Variants of a minibinder against UPF0102 protein HNQ60_003771

The target is UPF0102 protein HNQ60_003771, from Gammaproteobacteria.

Target sequence: MINRKDAGNSGEDAALDYLKQHGLTLVTRNYRCRAGEIDLVMLQGGVLVLIEVRYRESAAFGGAAASVTWRKQKRIIIAARHLLAYRADLRRYPARFDVVAVEGTKIEWIRNAFTL

Starting binder, the first template: MLEEMLRLAKIMNAILKIMRKNGATKEEMFGVADIISGYILKFIEENSPEDENEELQKEIYNLIIDGYDFILSD

Computed backbone of the complex, before any changes:
Amino acid sequence: MINRKDAGNSGEDAALDYLKQHGLTLVTRNYRCRAGEIDLVMLQGGVLVLIEVRYRESAAFGGAAASVTWRKQKRIIIAARHLLAYRADLRRYPARFDVVAVEGTKIEWIRNAFTL
Amino acid sequence: MLEEMLRLAKIMNAILKIMRKNGATKEEMFGVADIISGYILKFIEENSPEDENEELQKEIYNLIIDGYDFILSD
């Protein structure tokens, strides 16, 4: 099998697989609107988990949570609101924001990286 | 120039209220909010460093979030 899909561009796939191994189920990925985007949207035991995936180049100079700026946080919040407009079935879940930092095969999962 | 974006965010929220009063759907209101907020955020991010007038910038982002919360509240 050609190994091109496991390069740095596949870090989101690694994050998804890691979170699935920890019992989360995928709702959608790469949700976008004009004002923002969410890398992964998942469920963990009745909690909607919104995930930003960060790569080593960004995280190499600081912690993964520290690299999600207040602007990026606000844009994620806006995208979450937009998602809930389309997905009324998700409105009943409490929501949480996590960051997953990926460095090669190493994964750091930061729960509740910022609040709504 | 940030004060202009603040004013525009307030105007956006006033527009959303008028739209709902006149029977606009959530989809229609989200479309308008997305266009106006997209303009505001692009302008700010192209013209203002993140650390310049940080509190005013956060106020503008919060007004945009308030607009989406208004749409969802119905």

All structures and outcomes here are computed predictions rather than measurements, and real binding may differ.

Q: Is the K58Y variant, altered in binder helix 3, expected to keep, gain or lose binding to the target?

A: It is expected to keep it. Lysine and tyrosine both lie against the target's Trp70, so an aromatic ring apparently offers little beyond the hydrocarbon stem of lysine. The template changes only when a trial improves on it, so Lys58 stays.

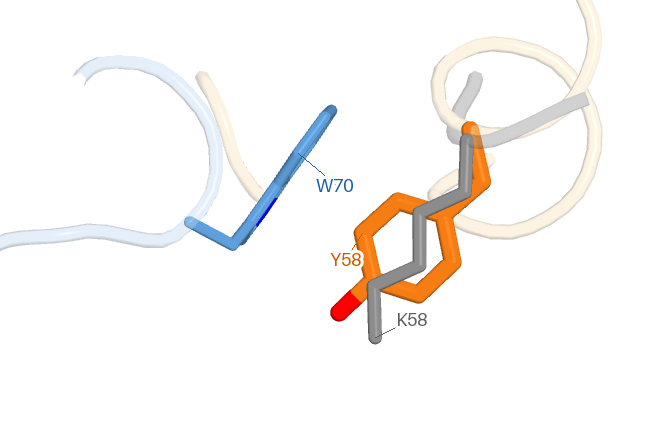
K58Y beside target Trp70, with the old side chain in gray, the new one in orange and the target in blue. Dashes in these pictures mark polar contacts in a single prediction; some don't hold up in repeat predictions, and the text doesn't count them.

Q: Does D69W, in helix 3, weaken the interaction between binder and target?

A: Yes, the predicted interaction weakens. The binder's Asp69 forms a salt bridge with target Arg81. Tryptophan still touches that arginine but cannot pair with its positive charge, which probably accounts for the loss. The template keeps Asp69.

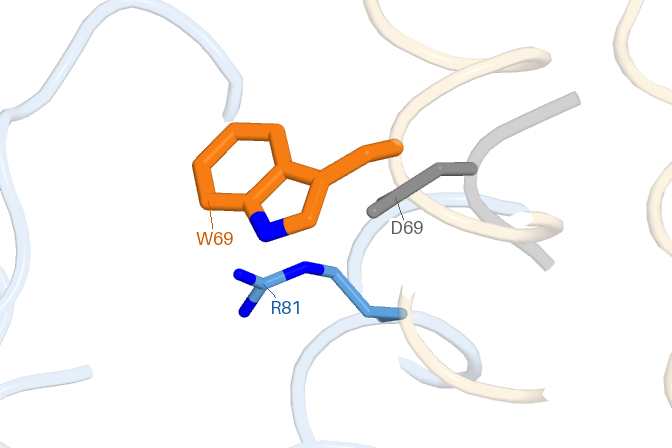
D69W beside target Arg81.

Q: What do Q57I and N62R, together in helix 3, do to the binder's affinity?

A: Nothing meaningful; predicted affinity holds steady. Binder Ile57 stays against target Trp70 but lacks glutamine's hydrogen bond to target Arg71. Binder Asn62 has a hydrogen bond to target Lys74, whereas arginine, positive like the lysine, finds no lasting partner. Both bonds seem dispensable in this combination, and the template is unchanged.

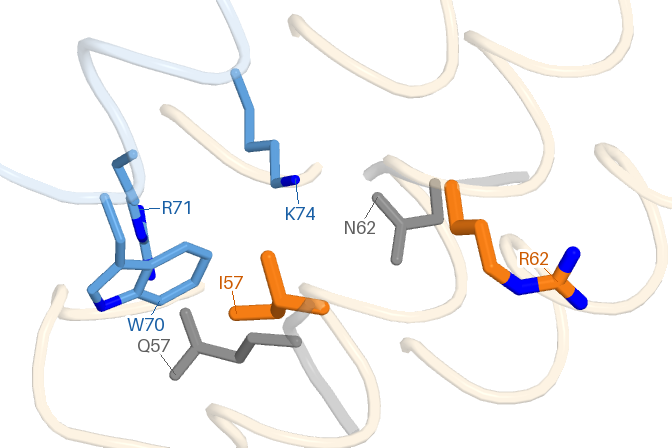
Q57I and N62R with target Trp70, Arg71 and Lys74.

Q: Should the helix 3 pair Y68I and D69W go into an affinity-maturation round?

A: No; it is predicted to undermine binding. Binder Ile68 keeps tyrosine's contacts with target Ile78 and Arg81, but the salt bridge from position 69 disappears again, and binder Leu72 parts from target Leu84. Since D69W is harmful alone, this trial cannot show whether Y68I adds to the damage.

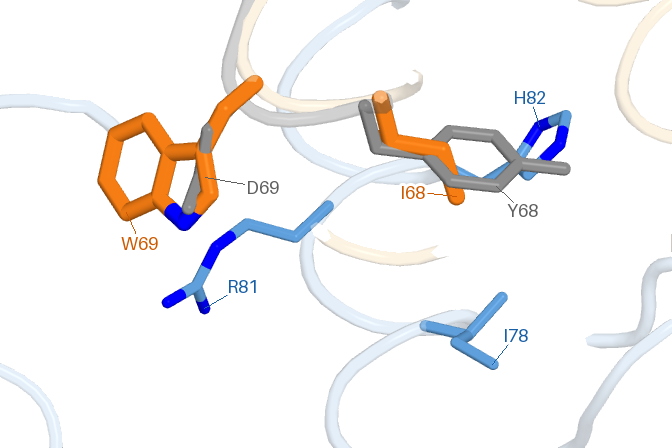
Y68I and D69W with target Ile78, Arg81 and His82.

Q: How does a variant with D34E and L41V, both in helix 2, bind compared with the template?

A: It is predicted to bind more tightly. Binder Asp34 forms a salt bridge with Arg34 in a target loop. The longer glutamate exchanges this for hydrogen bonds to that arginine's backbone and to target His82, and rests against both residues and target Cys33. Binder Val41 keeps leucine's contact with target Ala35 and also meets target Arg75. Extra reach at one position and a more compact fit at the other may each help, but their shares cannot be separated. This variant becomes the template.

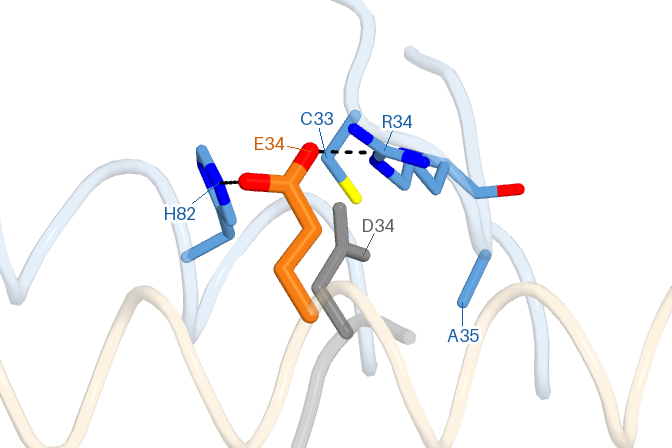
D34E with target Cys33, Arg34, Ala35 and His82.

Q: Does the binder bind better with S48I, in the loop between helices 2 and 3?

A: No, predicted binding is about the same. Binder residue 48 hydrogen-bonds to target Arg71 through its backbone, which isoleucine supplies just as serine does. That likely explains why the side chain matters little. Ser48 stays in the template.

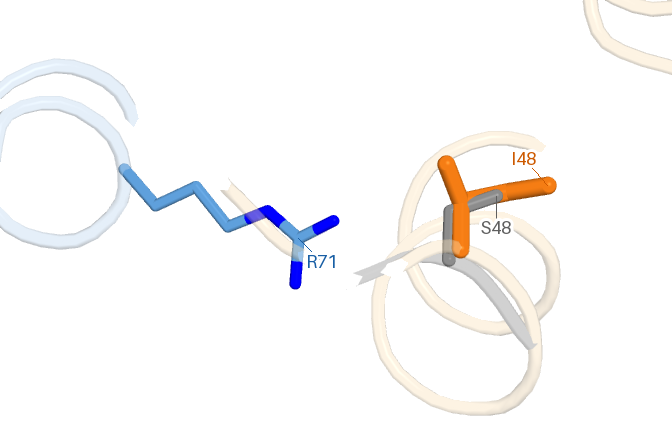
S48I beside target Arg71.

Q: Is the Y68H variant, altered in helix 3, likely to keep, gain or lose binding?

A: The prediction is that it keeps it. In this template, binder Tyr68 lies against target Ile78, Arg81 and His82. Histidine preserves those contacts and adds a hydrogen bond to His82, while binder Glu34 loses its own bond to that residue. The exchange may simply cancel out, and the replacement is not adopted.

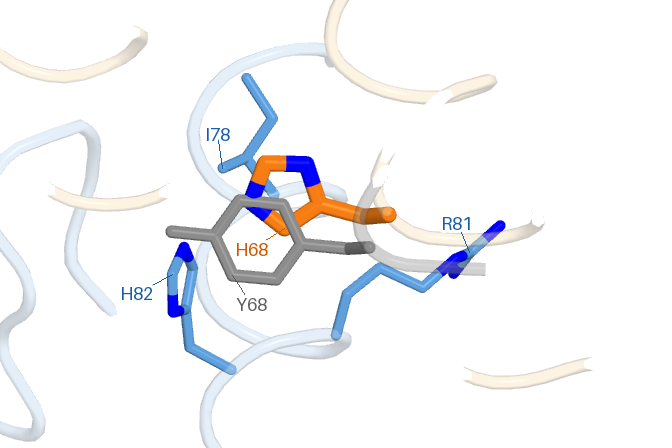
Y68H with target Ile78, Arg81 and His82.

Q: Do S37W and G38D, together in helix 2, weaken the interaction?

A: No, the modelled interaction is essentially unaffected. Binder Ser37 and Gly38 only graze the target loop around Ala35. The new Trp37 finds no stable contact, while the new Asp38 forms a salt bridge with target Arg34. Binder Glu34, however, loses its hold on target Cys33 and Arg34, so one acid seems to gain at the other's expense. Neither replacement is kept.

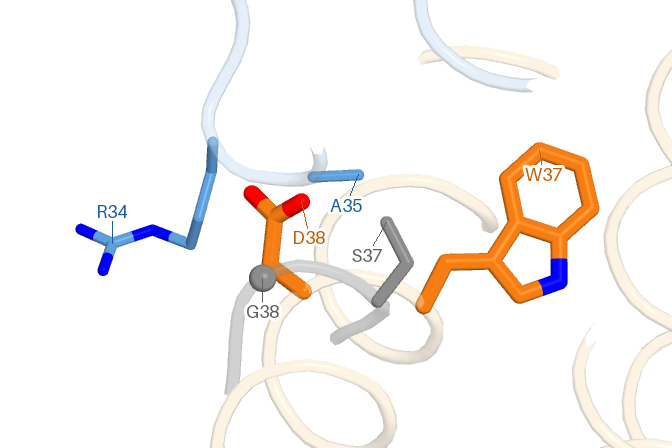
S37W and G38D with target Arg34 and Ala35.

Q: What do E54D and Q57H, early in helix 3, do to affinity?

A: They lower the predicted affinity. Both new side chains still touch target Trp70, but binder His57 lacks glutamine's hydrogen bond to target Arg71. Binder Glu50 also loses its packing against Trp70 and its bond to the Arg71 backbone. The Q57I and N62R pair tolerates those same losses, so the contacts do not fully explain this result, and neither replacement can be blamed alone. The template stands.

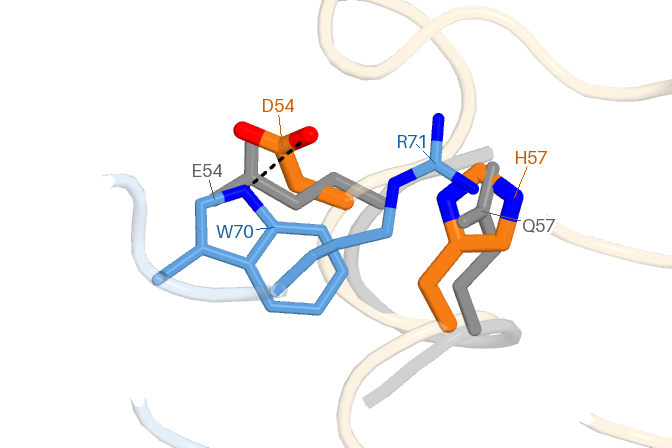
E54D and Q57H with target Trp70 and Arg71.

Q: Should N62D, in helix 3, go into an affinity-maturation round?

A: It is optional; predicted binding seems unaffected. The hydrogen bond from binder Asn62 to target Lys74 becomes a salt bridge, while binder Val41 slips away from target Arg75. Charge pairs often yield little when water competes for both partners, which may be the case here. The template retains asparagine.

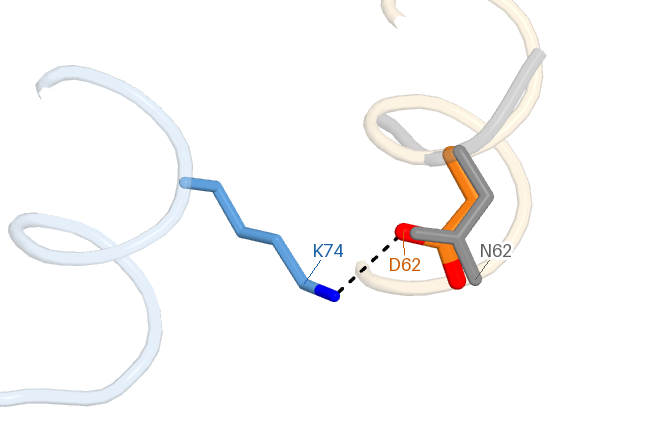
N62D beside target Lys74.

Q: How does the E34R variant, altered in helix 2, bind compared with the template?

A: It is expected to bind more weakly. Binder Glu34 links the target's Cys33 and Arg34 with its His82. Arginine in its place merely touches His82, with no hydrogen bonds. The replacement also brings a positive charge near the target's own Arg34, so repulsion and lost bonding are both plausible causes. The binder keeps Glu34.

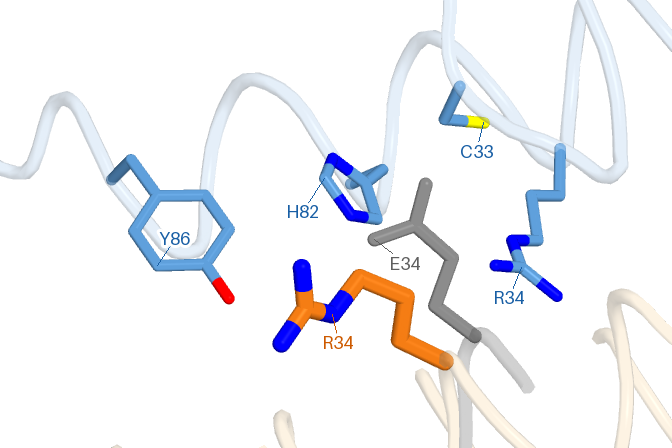
E34R with target Cys33, Arg34, His82 and Tyr86.

Q: Does the binder bind better with Q57F, in helix 3?

A: No, predicted binding is worse. Phenylalanine lies against target Trp70 and Arg71 but cannot make glutamine's hydrogen bond to the arginine. The variant with isoleucine here also lacks that bond and holds level, whereas the one with histidine falls back. A rigid ring may therefore fit this spot poorly, although those earlier trials each include a second replacement. Gln57 remains in the template.

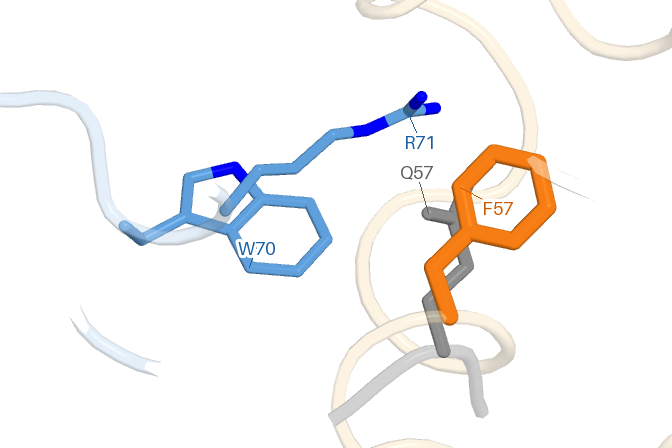
Q57F with target Trp70 and Arg71.

Q: Is the E50L variant, altered in the loop before helix 3, expected to keep, gain or lose binding?

A: It is expected to keep it. Binder Glu50 hydrogen-bonds to target Thr69, Trp70 and the backbone of Arg71. Leucine gives up these bonds yet nestles against the same residues. Covering this patch may matter more than bonding to it, or nonpolar contact may repay the loss. The template is unchanged.

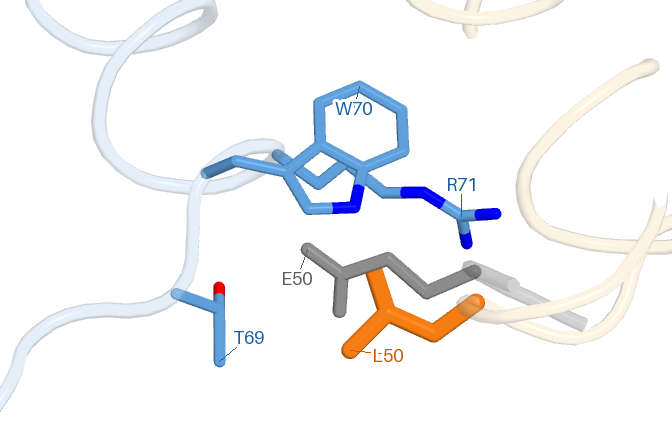
E50L with target Thr69, Trp70 and Arg71.

Q: Does I35A, in helix 2, weaken the interaction?

A: No, the computed interaction is much the same. Binder Ile35 only brushes target Arg34, and alanine does likewise. The larger side chain appears to give the interface little, so trimming it neither costs nor earns much. The replacement is not carried forward.

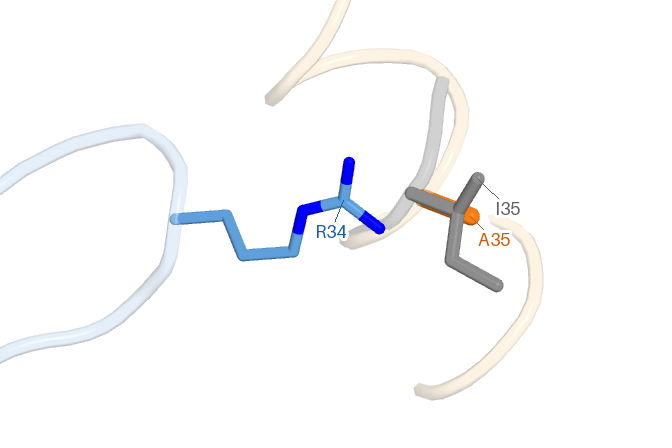
I35A beside target Arg34.

Q: What do E50I in the loop and N62E in helix 3 together do to affinity?

A: Predicted affinity stays level. Binder Ile50 covers target Thr69, Trp70 and Arg71 without glutamate's hydrogen bonds, and binder Glu62 forms a salt bridge with target Lys74. This echoes the separate E50L and N62D trials and suggests that both positions accept varied chemistry. Neither replacement enters the template.

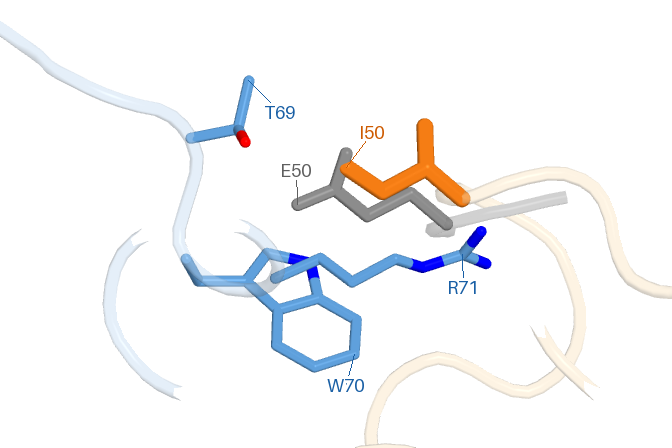
E50I with target Thr69, Trp70 and Arg71.

Q: Should G38Y, in helix 2, go into an affinity-maturation round?

A: No; it is expected to impair binding. Tyrosine rests on target Arg34, which glycine scarcely reaches, but binder Glu34 loses target Cys33, and binder Val41 loses target Ala35 and Arg75. The bulky ring may prop the helix away from the target loop. The smaller aspartate, tolerated here alongside S37W, leaves the Val41 contacts intact, which fits that reading. The template keeps Gly38.

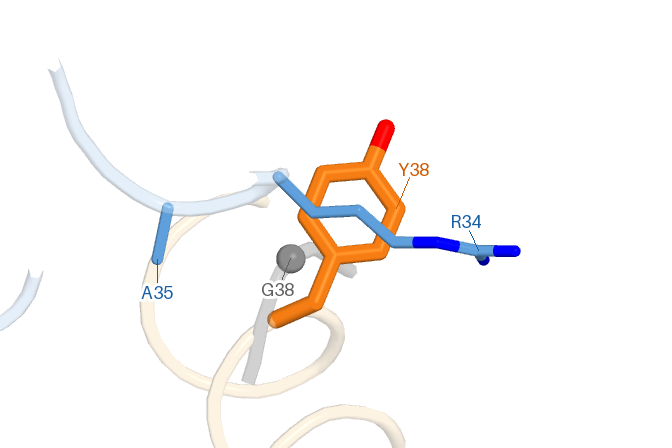
G38Y with target Arg34 and Ala35.

Q: How does the F30A variant, altered in helix 2, bind compared with the template?

A: It is modelled as binding more tightly. Binder Phe30 sits against target Ala85, whereas alanine meets target Tyr86. New contacts appear elsewhere too: binder Lys26 reaches target Arg91, the backbone of binder Glu27 hydrogen-bonds to Tyr86, and binder Tyr68 hydrogen-bonds to target His82. Removing the ring plausibly lets the start of helix 2 settle closer to the target. This variant becomes the template.

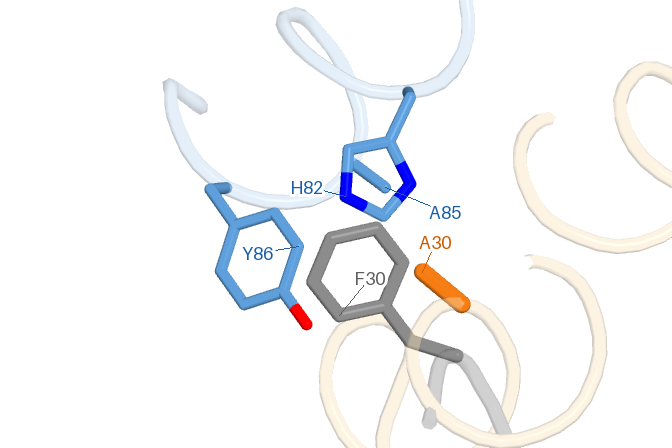
F30A with target His82, Ala85 and Tyr86.

Q: Does the binder bind better with I65V, in helix 3?

A: No, predicted binding is about equal. Binder Ile65 lies against target Ile77 and Ile78, while valine touches target Ile77 and Arg81. Both are branched and nonpolar, and either seems adequate for this hydrophobic stretch of target helix. Ile65 stays in the template.

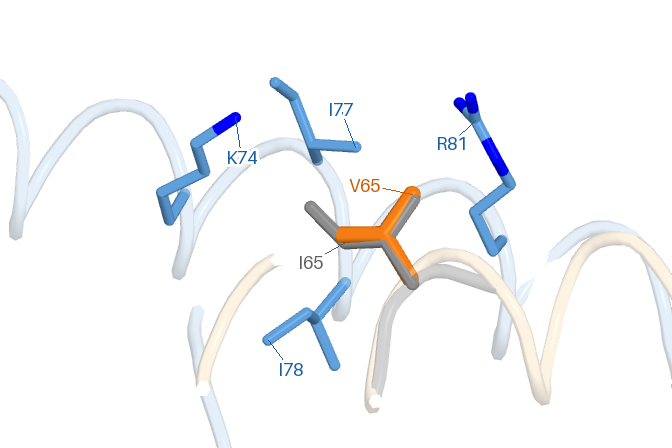
I65V with target Lys74, Ile77, Ile78 and Arg81.

The best design of the series carries F30A, D34E and L41V. It ranks far above the starting binder, and its interface is predicted with confidence.

Final sequence: MLEEMLRLAKIMNAILKIMRKNGATKEEMAGVAEIISGYIVKFIEENSPEDENEELQKEIYNLIIDGYDFILSD

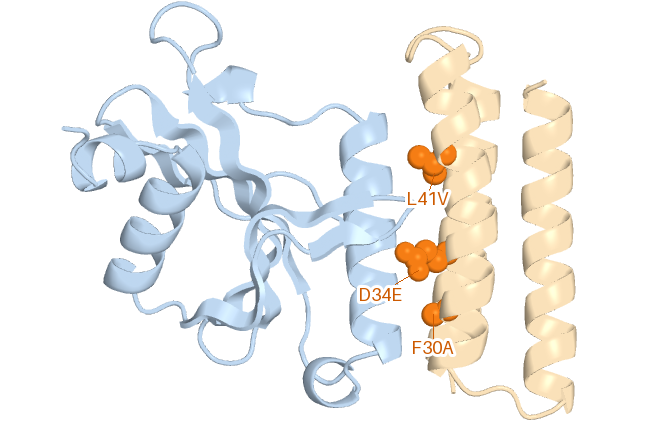
The final complex, with the target in pale blue, the binder in pale orange and side chains that differ from the start as orange spheres.

The predictions favor a binder that meets this target's positive charges with well-placed acids and covers its nonpolar patches without crowding them. On binder helix 2, that means a small alanine at position 30 beside target Tyr86, and Glu34 together with Val41 along the target loop from Cys33 to Ala35, with the glutamate also reaching target His82. On helix 3, they favor an acid at position 69 for target Arg81, and glutamine at 57 beside target Trp70 and Arg71.

The rest of the modelled interface draws on binder Tyr61 against target Trp70, Arg71 and Lys74, on binder Ile64, Ile65, Tyr68 and Leu72 along the target helix from Ile77 to Ala85, and on a salt bridge from binder Glu45 to target Arg75. Of these binder positions, only 65 and 68 are varied, so the case for the others rests on contacts alone. Binder positions 35, 48, 50, 58 and 62 tolerate the replacements tried without benefiting from them.

In the binder, the predictions disfavor a positive charge at position 34, bulky rings at 30 and 38, a ring at 57, and tryptophan in place of the acid at 69. They also suggest judging any new hydrogen bond or salt bridge alongside the contacts it displaces, since an added bond often leaves predicted binding where it was.